The binder, a nanobody, covers a surface of Mustela prostate and testis expressed protein 1 that is made mostly of strands and combines hydrophobic side chains with several charged ones. All structures and binding outcomes described here are computed, and none has been measured.

Target sequence: MTDLVQCRMCHLQFPGERCSRGRGVCTATEDEGCVTGRIFKKDGTLWLTFMGCLENCANVDKIKWSVYLVTFRCCRVSDLCNENL

Starting nanobody: QVQLQESGGGLVQAGGSLRLSCAASGHTDITNAFGWFRQAPGKEREFVGAITWSGGRTSYADSVKDRFTISRDNAKNTVYLEMNNLKPEDTAVYYCAASLYYLDGDGIEVLYGYWGQGTQVTVSS

Folding the sequences together gives this model.
């Protein structure tokens, strides 16, 4: 039996705003979790957020990506659990 | 740091085929997708397609759908762009890029943090 959960999908969200592109829902398969990813400038300021379904989703804390720092938060506890991570 | 190197570009007649390669090195646990972009002279860079790191799921821009195929060889850390039925309007510099997250049908460049230097594809009529 495969456990499925629905996740909030948003391709691009600016701080303090509603989703700018790709708002929707995706269905996470057994190997996926719901992700909220945040991209920070080096000074700690939030630049962008994205949400969706991610294979082997694991929490990541301020890992370097290009000139930015990136944080992932993952959940599977309930439908749309990533919307307010 | 992710380093990407494209190869396989060149001159081809309209209706022909080319296969581009993108060799990746140094990629991290948060590199979740690879994408192909292209830029023709005087135009903005446009999304061509993307593939997920582990599952191999793909998406394509409408302009290349059914003509281009993206694949990945995990053992060689290489992504491919197989281009068929090429048209003069496909003439461009083609770039591969590494992304934090796979976006089905959407090529948001900000998620692509590392880029190759590009390879020229020229399609003659």
């Amino acid at each position: 039996m495969t456990d499925l959960v629905q996740c909030r999908m948003c391709h691009l969200q600016f701080p303090g705003e509603r989703c700018s592109r790709g708002r929707g829902v995706c269905t996470a398969t057994e190997d996926e979790g719901c992700v909220t990813g945040r991209i920070f400038k080096k000074d700690g300021t939030l630049w962008l957020t994205f949400m969706g379904c991610l294979e082997n989703c694991a929490n990541v804390d301020k890992i370097k990506w290009s000139v930015y720092l990136v944080t992932f938060r993952c959940c599977r506890v309930s439908d749309l659990c990533n919307e307010n991570l | 740091q992710v380093q990407l190197q494209e190869s396989g570009g060149g001159l081809v007649q309209a209706g022909g085929s080319l296969r581009l390669s993108c060799a990746a090195s140094g990629h991290t646990d948060i590199t979740n997708a690879f994408g192909w972009f292209r830029q023709a002279p005087g135009k903005e860079r446009e999304f061509v397609g993307a593939i997920t790191w582990s599952g191999g799921r793909t998406s394509y821009a409408d302009s290349v759908k059914d003509r281009f195929t993206i694949s990945r060889d995990n053992a060689k850390n290489t992504v491919y762009l197989e281009m068929n039925n090429l048209k003069p309007e496909d003439t461009a510099v083609y770039y591969c890029a590494a992304s934090l997250y796979y976006l089905d049908g959407d090529g948001i460049e900000v998620l692509y943090g590392y880029w190759g230097q590009g390879t020229q594809v020229t399609v003659s009529s």

Numbering runs sequentially along each chain rather than by an antibody scheme, and all substitutions are in the binder. Initially, CDR1 lies against target Trp65 and its neighbors, CDR2 faces target Glu32 and Glu55, and CDR3 spans target His11, Phe50 and Trp65. The starting design is the first running best.

S54G/L100I/L103Y changes Ser54, which grazes target Glu55 and Asn56; Leu100, which rests against target Ile39, Phe50, Trp65 and Val70; and Leu103, which lies on target His11. Predicted affinity is far lower. No reliable binding arrangement emerges, so contacts cannot identify the responsible substitution.

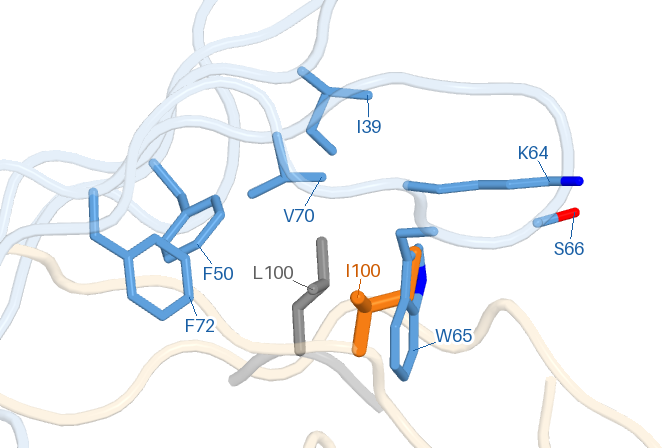
L100I overlaid on the earlier pose, with the old side chain gray, the new one orange, and target residues including Ile39, Phe50 and Trp65 blue. Throughout, dashed lines are the polar contacts of just the one model drawn; the text goes by what most predictions agree on, which may be fewer bonds.

G55N/S99G/L103M replaces Gly55, whose backbone hydrogen-bonds to target Glu55, along with Ser99 near target Trp65 and Leu103 on target His11. The modelled interface deteriorates. Met103 reaches target Met9, but the binder shifts, losing the bond from position 55 and the salt bridge from its Arg57 to target Glu32. These losses may outweigh the new contacts.

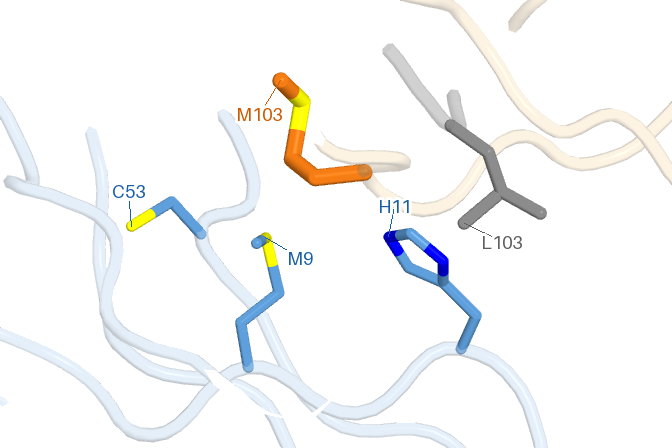
L103M with target Met9, His11 and Cys53.

L103N alone puts an amide in place of the leucine on target His11. Predicted affinity is essentially unchanged, and the substitution is not kept. Asn103 still meets the histidine, suggesting that this contact does not require a hydrophobic side chain.

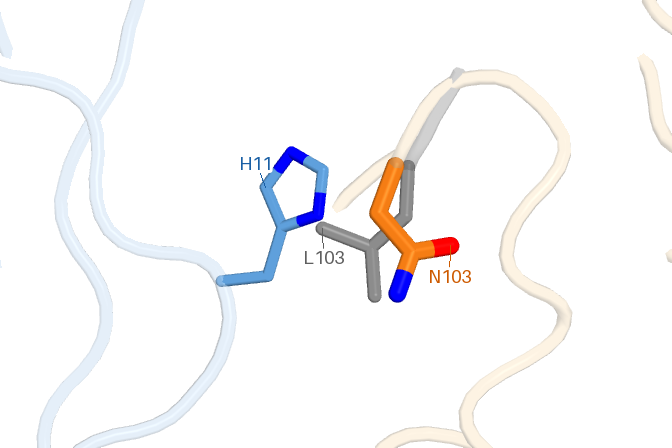
L103N beside target His11.

T52L/R57M alters Thr52, marginally in contact with target Glu55, and Arg57, paired with target Glu32. The mutant is computed to be strongly unfavorable and cannot be placed with confidence. Methionine cannot form the salt bridge, a plausible cause, although Leu52 may contribute.

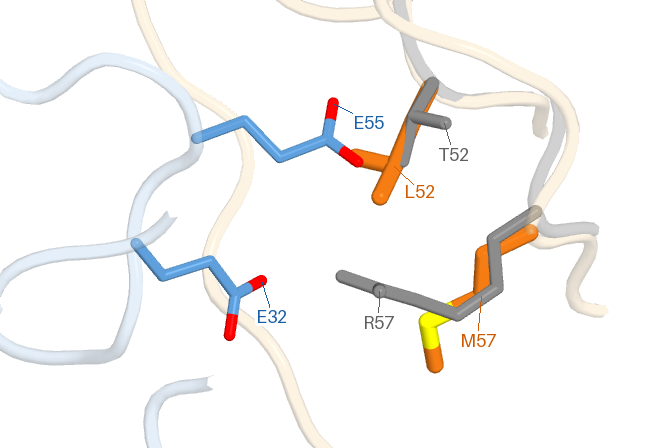
R57M and T52L overlaid on the earlier pose, with target Glu32 and Glu55.

L100W/Y101K/L103G replaces both leucines, on target Phe50 and His11 respectively, and Tyr101, which covers target Phe50 and Gly52 through Leu54 and hydrogen-bonds to the Cys53 backbone. The modelled interaction gets much weaker, and the binder's placement is uncertain. Added bulk, a charge on a hydrophobic surface and greater loop flexibility could each be responsible.

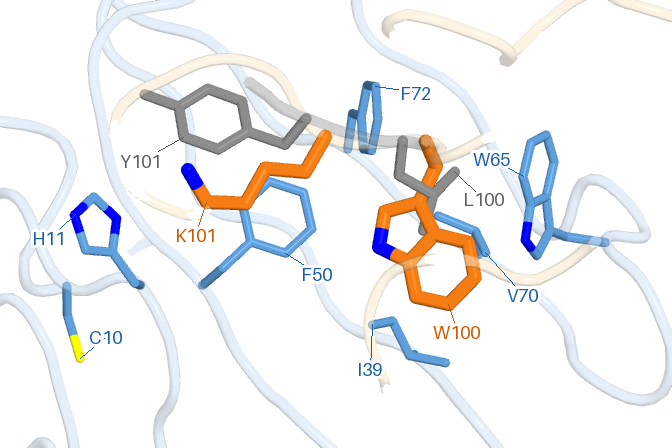
L100W and Y101K with target His11, Ile39, Phe50 and Trp65.

L103R/G113A changes Leu103 on target His11 and Gly113, whose backbone bonds to target Ser66. The pair is computed to be roughly neutral and is not retained. Arg103 forms a salt bridge with target Glu32 and a hydrogen bond to the Thr27 backbone, while Ala113 meets target Trp65. Binder Leu111 leaves target Phe50, perhaps offsetting some of this.

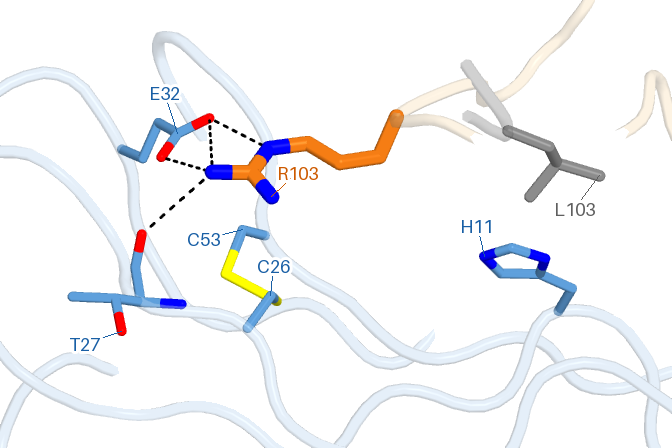
L103R with target His11, Thr27, Glu32 and Cys53.

S54K/V110I/G113I enlarges Ser54 near target Glu55, Val110 on target Trp47 and Leu48, and Gly113 at target Ser66. Predicted affinity is lower. Ile110 adds target Leu12, and Ile113 reaches target Trp65 and Tyr68, but the backbone bond to Ser66 disappears. A branched residue may fit poorly at 113, though this is not isolated.

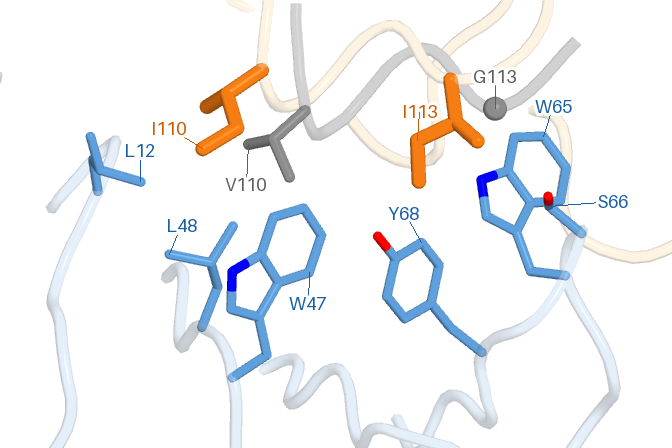
V110I and G113I with target Leu12, Trp47, Leu48, Trp65 and Tyr68.

T52D/L103A substitutes Thr52, at the fringe of target Glu55, and Leu103 on target His11. The modelled interface deteriorates sharply, leaving no dependable pose. Repulsion between Asp52 and the target glutamate is one possible reason, and reduced packing at 103 is another.

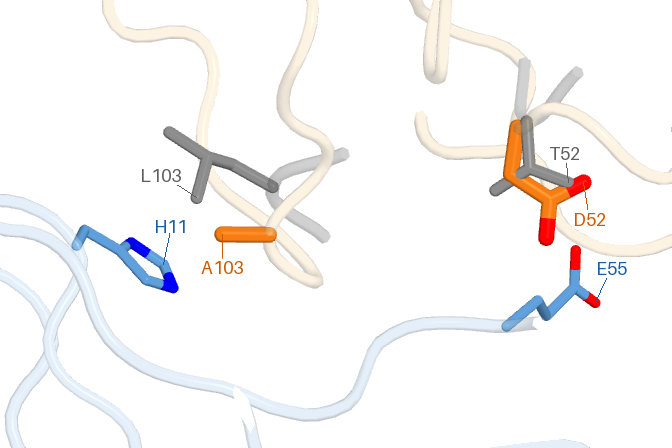
L103A and T52D overlaid on the earlier pose, with target His11 and Glu55.

G56R/L103F changes Gly56, which has no consistent target partner, and Leu103 on target His11. Predicted affinity is higher, and this mutant becomes the running best. Arg56 forms salt bridges with target Asp31 and Glu55, while Phe103 spreads across target Met9, Cys10, His11 and Phe50. Charge pairing and broader packing may both help, despite the loss of binder Gly55's backbone bond.

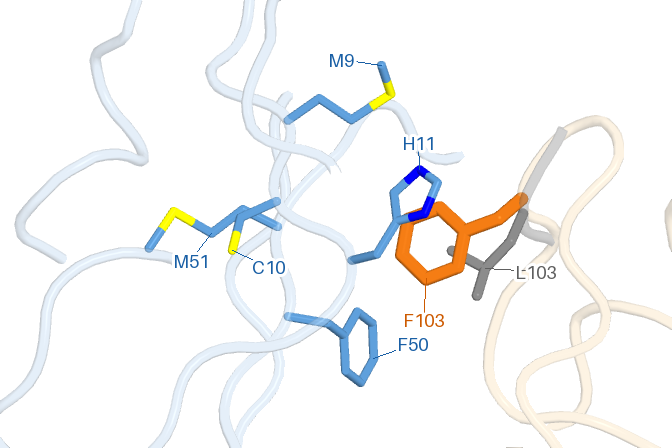
L103F with target Met9, Cys10, His11 and Phe50.

T31I/Y101I/F103P replaces Thr31 on target Trp65, Tyr101 along the strand around target Cys53, and the newly acquired Phe103. The combination is computed to be highly unfavorable. Ile31 keeps its contact, Ile101 meets only target His11 and Phe50, and Pro103 scarcely reaches His11. Binder Arg56 also loses target Glu55. Removing the ring at 103 plausibly contributes, but the effects are confounded.

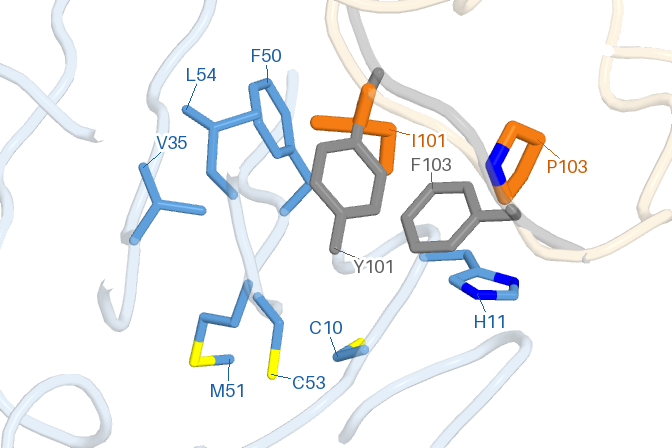
Y101I and F103P with target His11, Phe50, Cys53 and Leu54.

S54K/Y114L changes Ser54, now hydrogen-bonded to target Glu55, and Tyr114, which lies on target Trp65 and Ser66 and bonds to the latter's backbone. The modelled interaction becomes much weaker. Lys54 gains a salt bridge with target Glu55, but Leu114 makes only glancing contact, so losing the tyrosine's packing and hydrogen bond is the likelier cause.

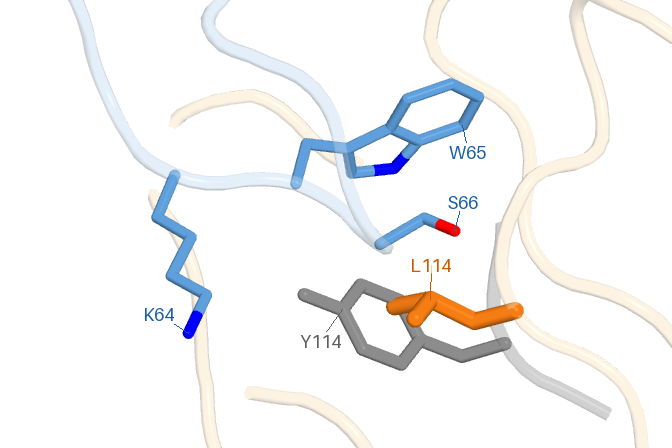
Y114L with target Lys64, Trp65 and Ser66.

T31V/L100I/G113A alters three residues around target Trp65: Thr31 and Leu100 press against it, while Gly113 now only skims it. Predicted affinity is lower. Val31 and Ile100 keep the same partners, Ala113 gains contact with the tryptophan, and binder Leu111 loses target Phe50. That loss also occurs in neutral mutants, so the contacts do not readily explain the result.

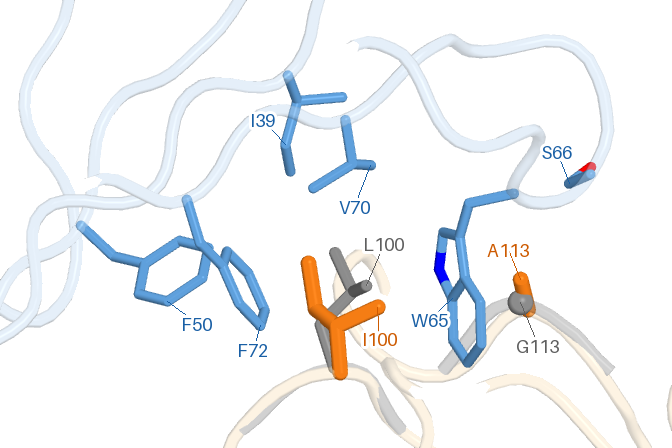
L100I and G113A with target Ile39, Phe50, Trp65 and Ser66.

Y101M exchanges the tyrosine that covers target Val35, Phe50 and Gly52 through Leu54 and bonds to the Cys53 backbone. The modelled interface improves, and Met101 enters the running best. It retains those packing partners without the hydrogen bond, while binder Phe103 trades target Cys10 for Met51. The bond appears dispensable, and a flexible nonpolar chain may let the loop settle better.

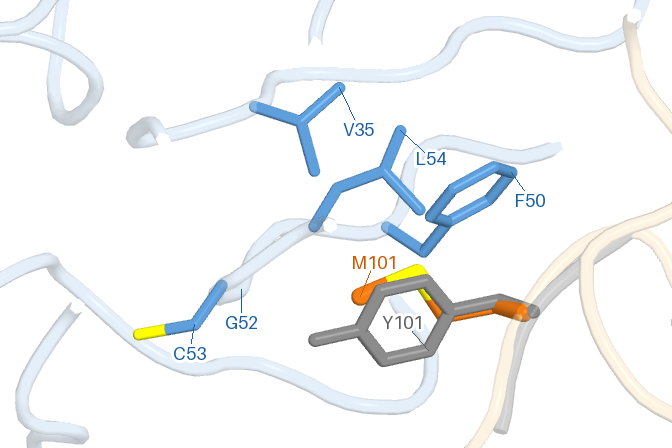
Y101M with target Val35, Phe50, Gly52, Cys53 and Leu54.

M101I/I108V/V110E changes that methionine, Ile108 on target His11, and Val110 on target Trp47 and Leu48. The modelled interaction gets stronger, and all three substitutions are carried forward. Ile101 touches only target Phe50 and Gly52, but Val108 and Glu110 both add target Leu12, and binder Leu100 gains target Phe72. CDR3 may be better seated overall, though no single substitution can be credited.

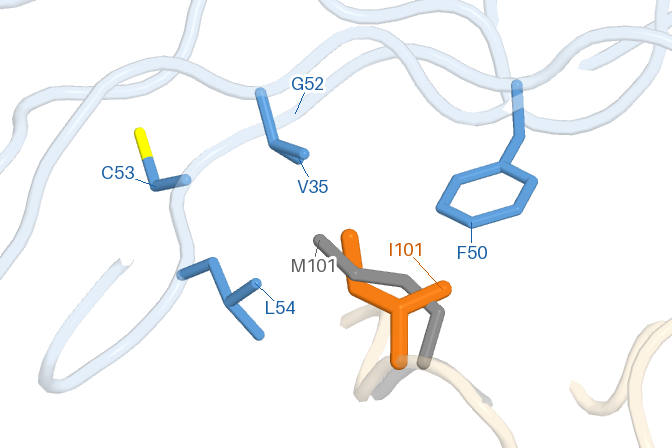
M101I with target Val35, Phe50, Gly52 and Leu54.

I30L/F103P replaces Ile30, set among target Val60, Ile63, Trp65, Val70 and Phe72, and Phe103, on target Met9, His11, Phe50 and Met51. Predicted affinity is much lower. Leu30 loses only target Val70, whereas Pro103 is left with a backbone hydrogen bond to target His11, suggesting that the proline costs more.

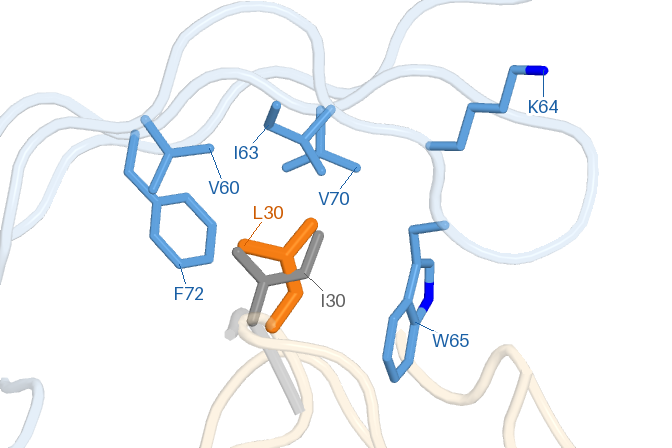
I30L with target Val60, Ile63, Trp65, Val70 and Phe72.

F103P alone removes the same ring from target Met9, His11, Phe50 and Met51. The modelled interface deteriorates markedly. Proline contacts only the histidine, and this substitution is sufficient for a large penalty, probably through lost packing and perhaps through a constrained backbone.

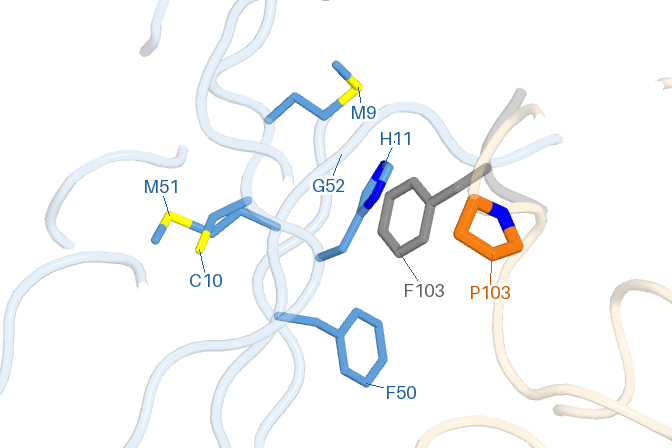
F103P with target Met9, His11, Phe50 and Met51.

S54G/L100T changes Ser54, bonded to target Glu55, and Leu100, nestled among target Ile39, Phe50, Trp65, Val70 and Phe72. This mutant is computed to be unfavorable. Gly54 lacks the hydrogen bond, and the shorter, more polar Thr100 no longer reaches target Ile39 or Val70. Either loss could account for the decline.

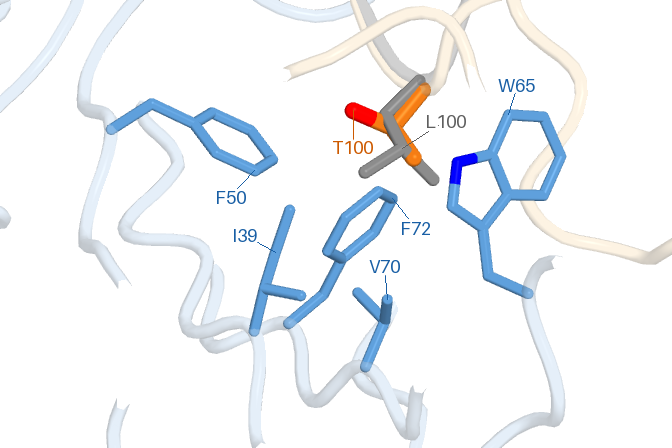
L100T with target Ile39, Phe50, Trp65, Val70 and Phe72.

A98S/L100F/D106N alters Ala98, which brushes target Trp65; Leu100 in the same hydrophobic cluster; and Asp106, which hydrogen-bonds to target His11 and pairs with Arg21. The modelled interaction gets far weaker. Asn106 keeps the hydrogen bond but loses the salt bridge. Phe100 retains leucine's partners, yet binder Ile101 loses target Gly52 and binder Leu111 loses target Phe50. Crowding and the missing charge are both plausible causes.

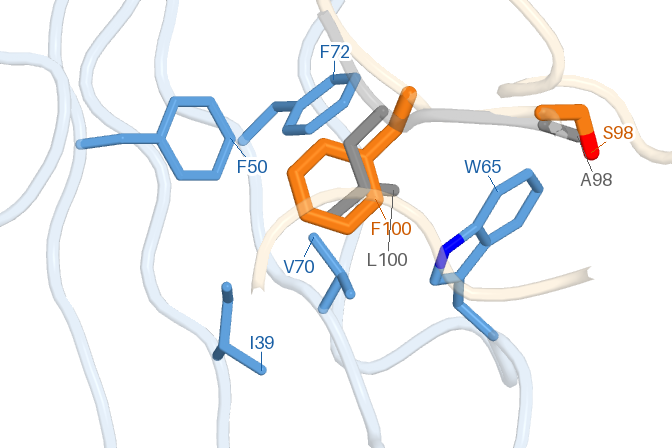
L100F and A98S with target Ile39, Phe50, Trp65, Val70 and Phe72.

The best design overall carries G56R/Y101I/L103F/I108V/V110E relative to the start. Its predicted affinity is far higher, and its interface is modelled with confidence.

Final nanobody: QVQLQESGGGLVQAGGSLRLSCAASGHTDITNAFGWFRQAPGKEREFVGAITWSGRRTSYADSVKDRFTISRDNAKNTVYLEMNNLKPEDTAVYYCAASLIYFDGDGVEELYGYWGQGTQVTVSS

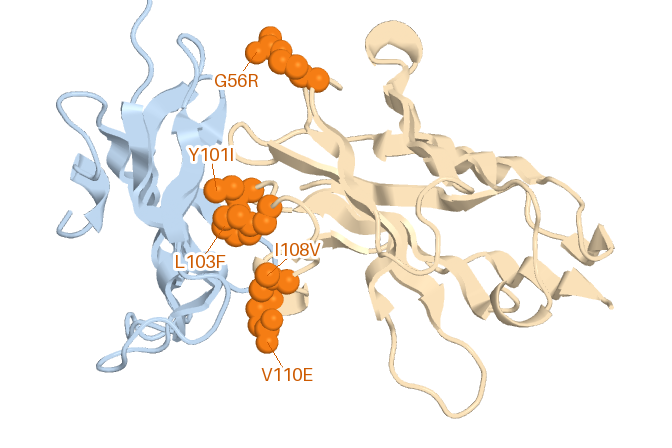
The whole final complex, with the target pale blue, the binder pale orange and side chains that differ from the start as orange spheres.

The predictions favor a binder with a hydrophobic center and complementary charges around it. Binder Ile30 and Leu100 cover the cluster around target Trp65, and Tyr114 adds aromatic packing and a bond to the target Ser66 backbone. Position 101 suits methionine or, alongside Val108 and Glu110, isoleucine, while phenylalanine at 103 spans target Met9, His11 and Phe50. Around this center, binder Arg56 and Arg57 pair with target Asp31, Glu55 and Glu32, binder Ser54 bonds to target Glu55, and binder Asp106 pairs with target Arg21.

The clearest substitution to avoid is proline at 103. The predictions also disfavor mutants that replace Leu100 or Tyr114, neutralize Arg57 or Asp106, alter Thr52, or put lysine at 101, although each of these changes appears only in combination with others.